Nanobody variants against dihydroneopterin aldolase

Target, dihydroneopterin aldolase from Betaproteobacteria: MTAPLIFIEEMKVETIIGVSDWERALPQILLVDLEMALPQITSTTSDLVGDTIDYAMVAERIKSITSSHTFKLLEPLAHLIIETLEKEFKSPWLKLKISKPHILPQVKALGVIFEKGSRP

Starting nanobody, numbered sequentially rather than by an antibody scheme: QVQLVESGGGVVQPGRSLRLSCAASGFTSSWAAIGWYRQAPGKQRELVASIHVKNGNTNYADSVKGRFTISRDNSKNTMYLQMNSLKPEDTAVYYCARAEAVNLYTGEIREYWGQGTQVTVSS

Here is the predicted structure of the unmutated complex.
């Protein structure tokens, strides 16, 4: 039995991102997608909050990071997010995508994908 | 009718201070930043400082950090640039500028510019 995943799909975050003058001054919206494995399979048979991941806290942590970081590029931002989530929630495997929708006329979205850990 | 009007430029000696003002009128968006650019002869225009209209967040060019302070009086729609410890390399035309967010996803903006005010730092 593989460990179940939780997921967050197309979470909108406001953040300062980019290198140009006004990009440092005006927030933009990024989309965050996350898949996160639970720490243990037995957490699916327990009703104790301590046996599972609090999905609201994951989302709040992502908002906290995106509102307080000083990075200009998506890659170091994504790295900070996935490292923080892995450590604080003790997930054995995570996959994070951060994207800028509609940044180019021919392109639906551009972004980075980070994967960490081993799928249990 | 939107307008940006600068004032407070002049000639000063190195090490002295100046305060620039930018009066803004006719603007209604709070998804905006207002700031100061400068352009020395033969050089590209560069951002000096900016402040977000709603949240008050500030940015500074590295060359002016610790010497310049941007602030805003919301009741008067006026932005200020306090310039301390002025150096000859600060000599430039200073422009008030405003960027309004048009699309938060693409980062598309609309820019507005004042006419500029001369700051000259010489002994």
């Amino acid at each position: 039995m593989t460990a179940p995943l939780i997921f967050i799909e197309e979470m909108k975050v406001e953040t300062i991102i980019g290198v140009s003058d006004w990009e440092r001054a005006l927030p933009q919206i990024l989309l965050v997608d996350l898949e996160m494995a639970l720490p243990q399979i037995t957490s699916t048979t327990s009703d104790l909050v301590g046996d599972t991941i609090d999905y609201a806290m994951v989302a709040e942590r992502i908002k906290s990071i995106t509102s307080s970081h000083t990075f200009k590029l998506l890659e170091p931002l994504a790295h900070l997010i996935i490292e923080t989530l892995e450590k604080e929630f003790k997930s054995p495997w995570l996959k994070l995508k951060i994207s800028k929708p509609h940044i180019l006329p021919q392109v639906k979205a551009l972004g980075v994908i980070f994967e960490k850990g081993s799928r249990p | 009718q939107v307008q940006l009007v600068e004032s407070g430029g002049g000639v000063v000696q190195p090490g002295r201070s100046l305060r620039l003002s930018c009066a803004a009128s006719g603007f209604t968006s709070s998804w905006a930043a207002i700031g100061w650019y400068r352009q020395a002869p033969g050089k590209q225009r560069e951002l000096v400082a900016s402040i977000h209209v709603k949240n008050g967040n500030t940015n500074y060019a590295d060359s002016v950090k610790g010497r310049f302070t941007i602030s805003r009086d919301n009741s008067k729609n006026t932005m200020y640039l306090q310039m301390n410890s002025l150096k000859p390399e600060d000599t430039a035309v200073y422009y008030c500028a405003r960027a309004e967010a048009v699309n938060l996803y693409t980062g598309e903006i609309r820019e507005y510019w004042g006419q500029g005010t001369q700051v000259t730092v010489s002994s």

Every structure and outcome here is computed, and none rests on a binding measurement.

1. In the starting nanobody, the first parent, A33 in CDR1 rests against target W22 and L26, and T106 in CDR3 against target H102. What does A33V/T106M do?

Result: Predicted affinity decreases sharply. No reliable bound structure emerges, so crowding by either larger side chain is only a possibility. The parent stays in place until a mutant outranks it.

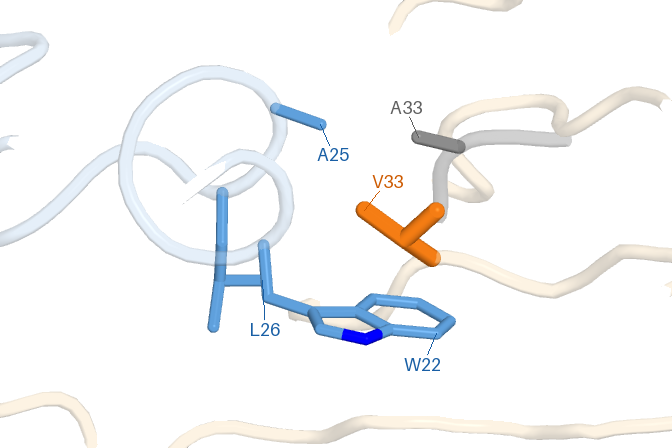
A33V beside target W22, A25 and L26, with the old side chain gray, the new one orange and target residues blue. These views use one predicted model apiece and draw its polar contacts as dashes; the description keeps to bonds found in a majority of the models.

2. In CDR3, L104 lies against target I29, their backbones joined by a hydrogen bond, while G107 grazes target Q28. How does L104M/G107N fare?

Result: It is a poorer predicted binder. Its placement is uncertain, leaving no contacts to explain why.

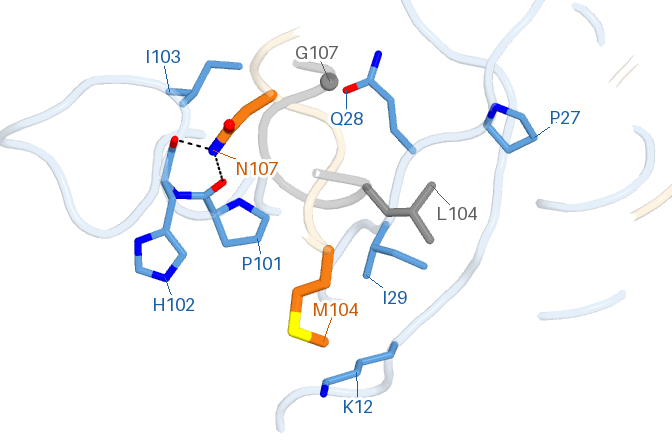
L104M/G107N with nearby target residues, including P27, Q28 and I29.

3. In CDR1, A32 hardly reaches target L26, whereas A33 contacts both L26 and W22. What follows from A32W/A33L?

Result: The pair is expected to hurt greatly. The complex cannot be modelled with confidence, but a second setback involving a larger residue 33 suggests limited room there.

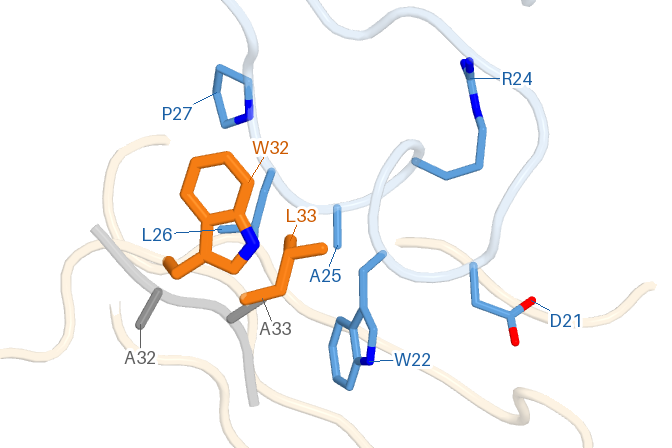
A32W/A33L laid onto the parent's pose, near target W22, A25 and L26.

4. CDR1 residues W31 and I34 make only glancing contact with target L26 and W22, respectively. Does W31M/I34M matter?

Result: Predicted affinity increases greatly, and this mutant becomes the parent. Both methionines remain at the fringe of the interface, so the contacts do not explain the gain. Either edit might act indirectly, through the shape of CDR1.

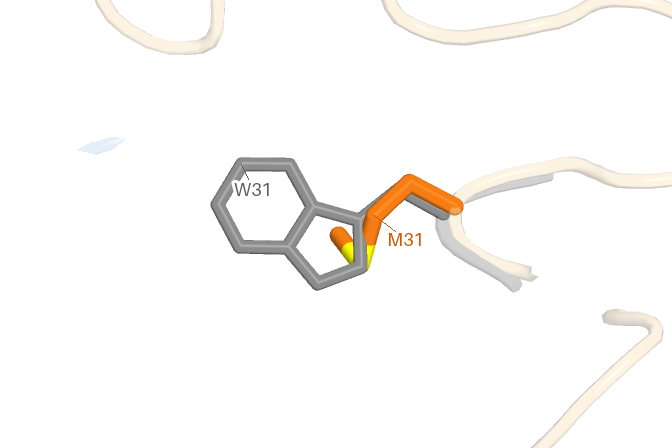
W31M, with no target residue near enough to be drawn.

5. In CDR2, H52 brushes target A25, L26 and P27, and N59 hydrogen-bonds to the backbone of target R24. What is the effect of H52I/N59Y?

Result: The edits are predicted to diminish binding. I52 settles against target A25, and binder M31 and L104 against target P27, but Y59 finds no stable contact. The added packing may not repay the lost hydrogen bond.

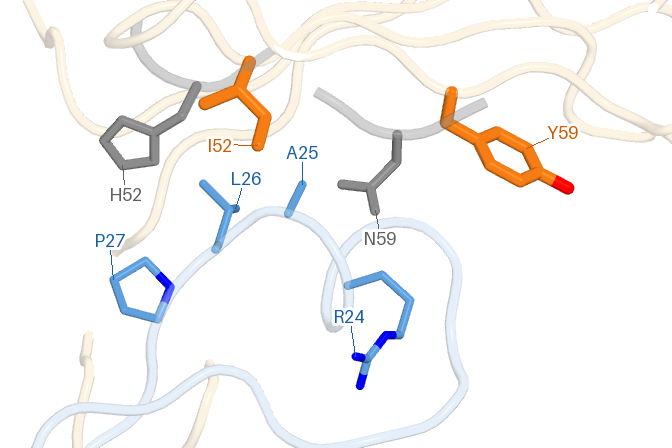
H52I/N59Y with target R24, A25, L26 and P27.

6. S50 in CDR2 skims target W22 and A25, while E111 in CDR3 hydrogen-bonds to that tryptophan. How does S50T/E111R compare with the parent?

Result: It is a much poorer predicted binder. T50 fits against target W22 and A25, but R111 scarcely reaches W22. Glutamate can accept a hydrogen bond from the indole NH and an arginine side chain cannot, which plausibly contributes.

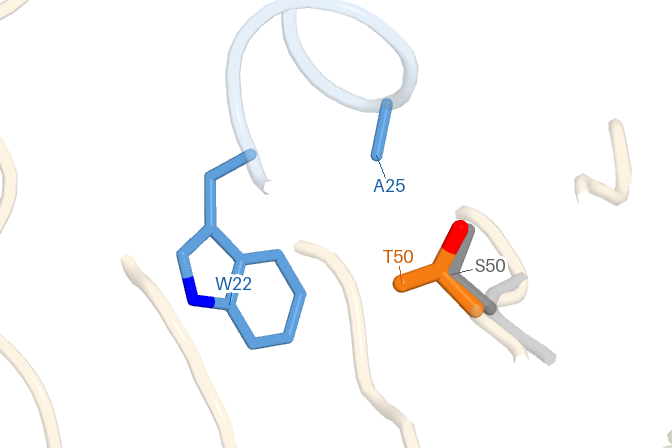
S50T beside target W22 and A25.

7. H52 lightly touches target A25, L26 and P27. Y105 in CDR3 hydrogen-bonds to target K12 and leans on target I29 and P101. What happens with H52A/Y105K?

Result: The combination is predicted to be strongly deleterious. K105 keeps the packing but puts a positive charge near target K12, and A52 only grazes target A25. Repulsion, the smaller residue 52 or both may outweigh new contacts from binder M31 and L104 to target P27.

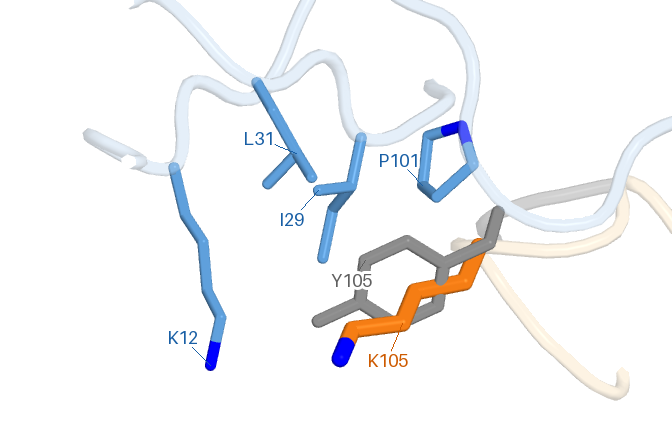
Y105K among target K12, I29, L31 and P101.

8. Y105 engages target K12, I29 and P101, while T106 in this parent just brushes target Q28, H102 and I103. What does Y105Q/T106Q bring?

Result: Predicted affinity decreases steeply, and no dependable binding geometry is found. Glutamine can form hydrogen bonds, but may be a poor substitute for an aromatic ring on this nonpolar patch.

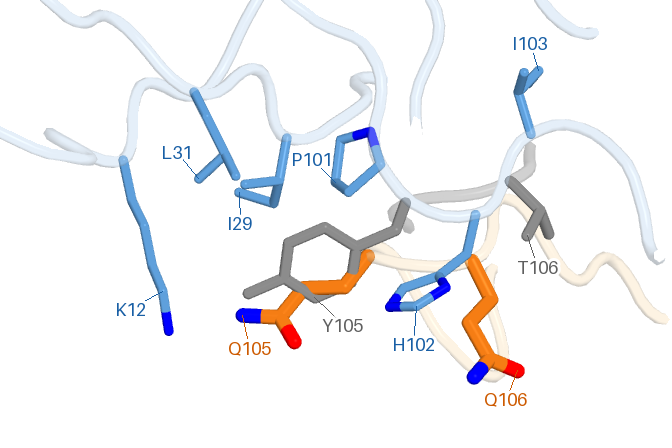
Y105Q/T106Q with target residues including K12, I29, P101 and H102.

9. M34 has marginal contact with target W22, and Y105 bridges target K12, I29 and P101. How does M34G/Y105V rank?

Result: These edits are expected to hurt badly. The mutant cannot be placed reliably. Glycine might loosen CDR1, and valine lacks tyrosine's reach and hydroxyl, but the two effects cannot be separated.

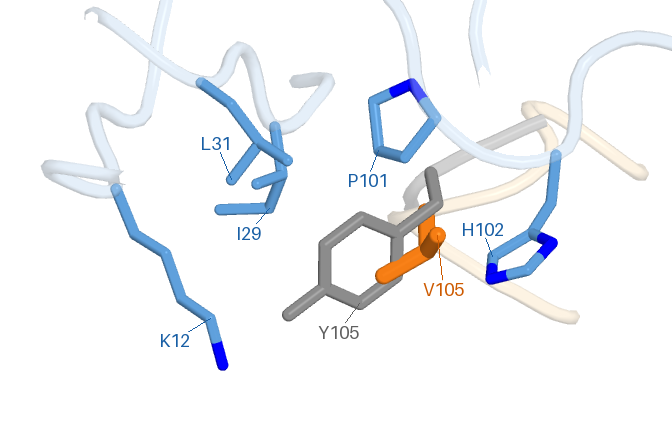
Y105V near target K12, I29 and P101.

10. Two CDR3 residues meet target W22, A99 through packing and E111 through a hydrogen bond. What is the outcome of A99R/E111D?

Result: The pair is predicted to diminish binding greatly. With no trustworthy complex, the reasons are tentative: arginine may crowd the tryptophan, and aspartate, although still acidic, may be too short to reach it.

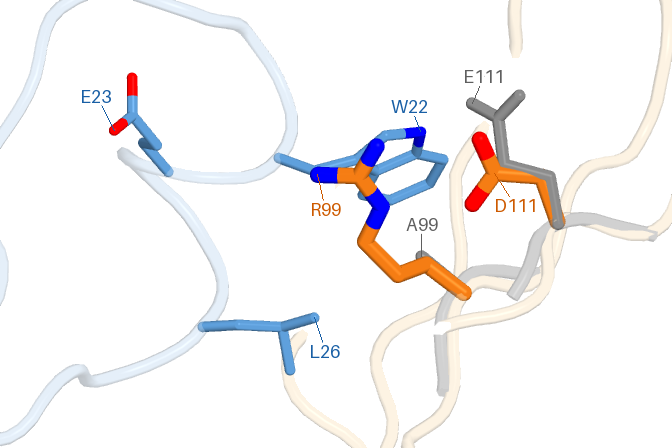
A99R/E111D laid onto the parent's pose, with target W22, E23 and L26.

11. N59 hydrogen-bonds to the backbone of target R24, and E111 to target W22. Where does N59I/E111Y stand?

Result: It is a far poorer predicted binder, with no well-defined position on the target. Isoleucine's side chain cannot hydrogen-bond and tyrosine is much bulkier than glutamate, so both polar links may be disrupted.

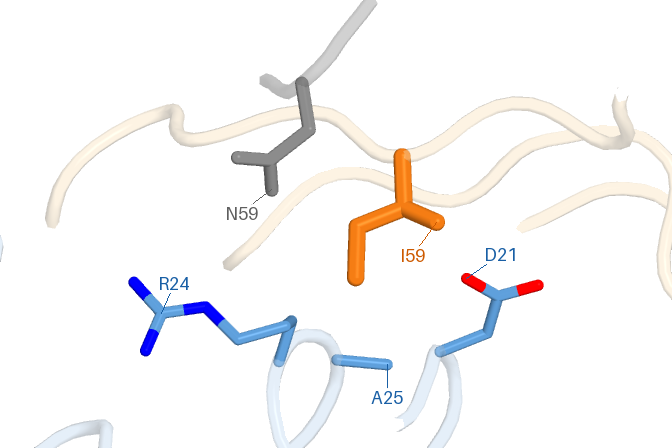
N59I beside target D21, R24 and A25.

12. M31 grazes target L26, while A33 sits against target W22 and L26. What comes of M31K/A33F?

Result: The edits are predicted to be highly deleterious. The bound arrangement is unresolved, although the outcome again fits a shortage of space at position 33. The new lysine could also contribute.

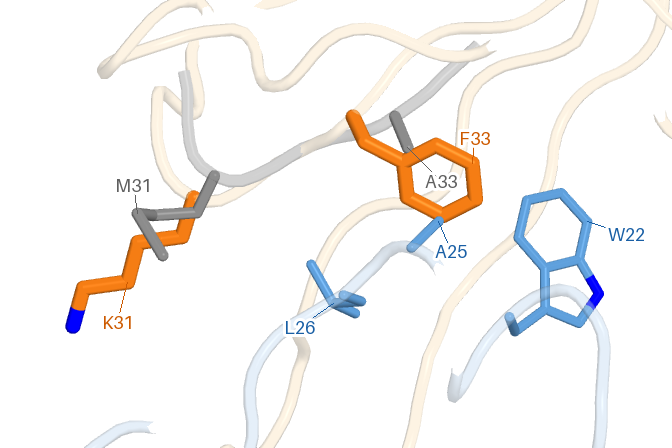
M31K/A33F with target W22, A25 and L26.

13. S50 makes faint contact with target W22 and A25, as H52 does with target A25, L26 and P27. What does S50N/H52N do?

Result: The pair is predicted to boost binding and is carried into the new parent. N50 hydrogen-bonds to the backbone of target D21, and N52 to that of target A25. Binder M31 and L104 also close onto target P27, but they did so in mutants 5 and 7 too. The likelier explanation is that short amides suit this stretch of accessible backbone, though neither edit is tested alone.

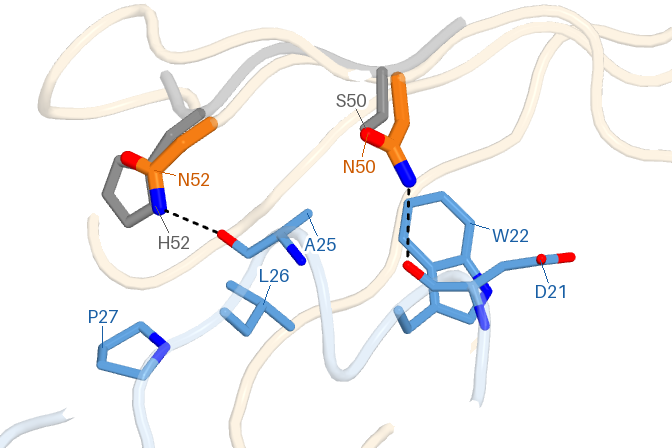
S50N/H52N along target D21, W22, A25, L26 and P27.

14. N59 bonds to the backbone of target R24. L104 rests on target P27 and I29 and shares a backbone hydrogen bond with I29. How does N59Y/L104E fare?

Result: Predicted affinity decreases markedly. E104 keeps both interactions with target I29, but it and binder M31 lose target P27. Y59 has no lasting contact, and N50 loses its bond to target D21. These losses probably outweigh new packing by Y105 on target H102 and E111 on target W22.

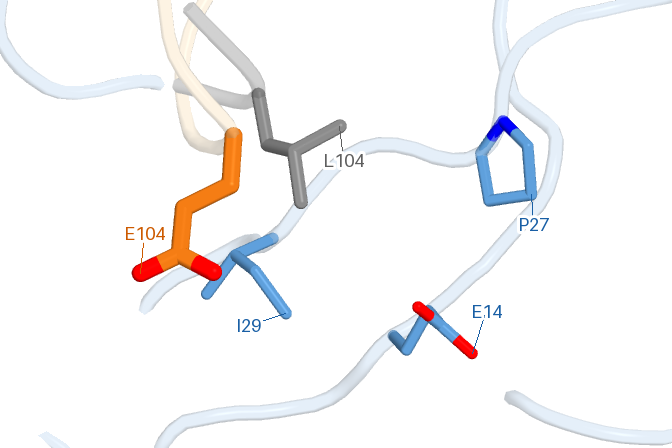
L104E near target E14, P27 and I29.

15. A33 nestles against target W22 and L26, and N59 bonds to the backbone of target R24. What follows from A33M/N59Q?

Result: This mutant is a much poorer predicted binder. Q59 keeps the bond and adds packing against target R24, while M33 contacts target A25 and L26 and gives up W22. Binder A97 also loses its packing with W22, and N50 its bond to target D21. The longer side chains may push this region out of alignment.

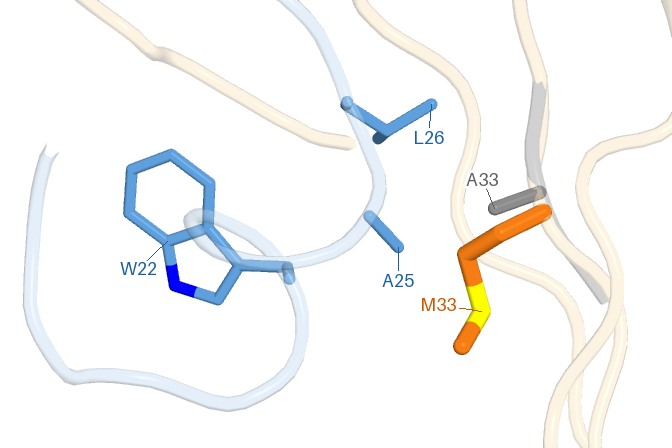
A33M beside target W22, A25 and L26.

16. N59 holds the backbone of target R24 by a hydrogen bond, and G107 skims target Q28. What is the effect of N59V/G107R?

Result: Together the edits are expected to hurt. R107 lies against target Q28 and I103 and bonds to the backbone of target P101 and H102. N50 gains packing with target W22 and A25, and L104 with target E14. However, V59 merely rests against R24, and the hydrogen bonds from binder Y37 to target D21 and from E111 to target W22 disappear. The polar links around W22 seem to matter more than the added contacts.

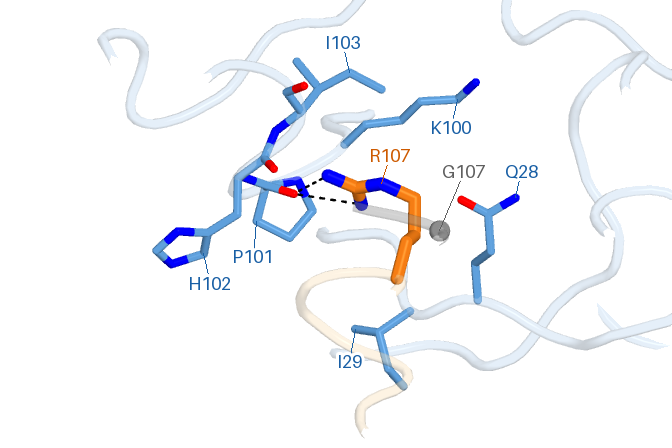
G107R with target residues including Q28, P101, H102 and I103.

The best design is mutant 13, which carries W31M/I34M/S50N/H52N. It is a far better predicted binder than the start, and its interface is modelled with moderate confidence.

Its sequence: QVQLVESGGGVVQPGRSLRLSCAASGFTSSMAAMGWYRQAPGKQRELVANINVKNGNTNYADSVKGRFTISRDNSKNTMYLQMNSLKPEDTAVYYCARAEAVNLYTGEIREYWGQGTQVTVSS

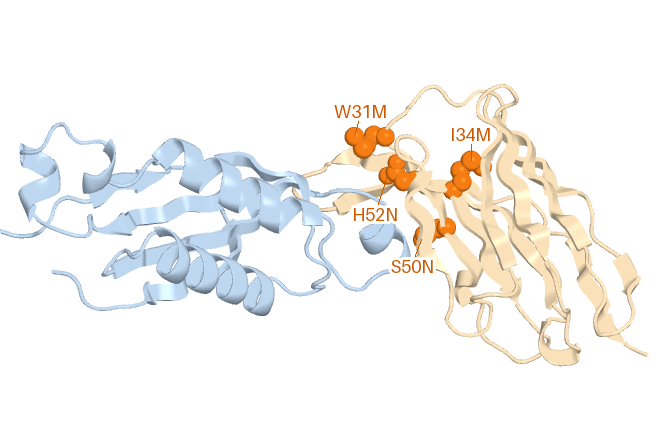
The whole final complex, with the target pale blue, the binder pale orange and side chains that differ from the start as orange spheres.

The predictions favor a binder that surrounds target W22 with small side chains at A33, A97 and A99, larger packing partners at Y37 and I109, and a glutamate hydrogen-bond acceptor at 111. Framework Y37 and L47 also hold target D21. Asparagines at 50, 52 and 59 suit the nearby target backbone. On a second patch, leucine at 104 covers target P27 and I29, tyrosine at 105 covers target I29 and P101, and T106 meets target H102. Methionines at 31 and 34 are favored as a pair, for reasons that remain unclear.

The predictions argue against enlarging binder residue 33, placing a positive charge beside target K12, replacing Y105 or E111, and trading the hydrogen bonds around target W22 for extra packing. Because every mutant carries two edits, these preferences at single positions remain inferences.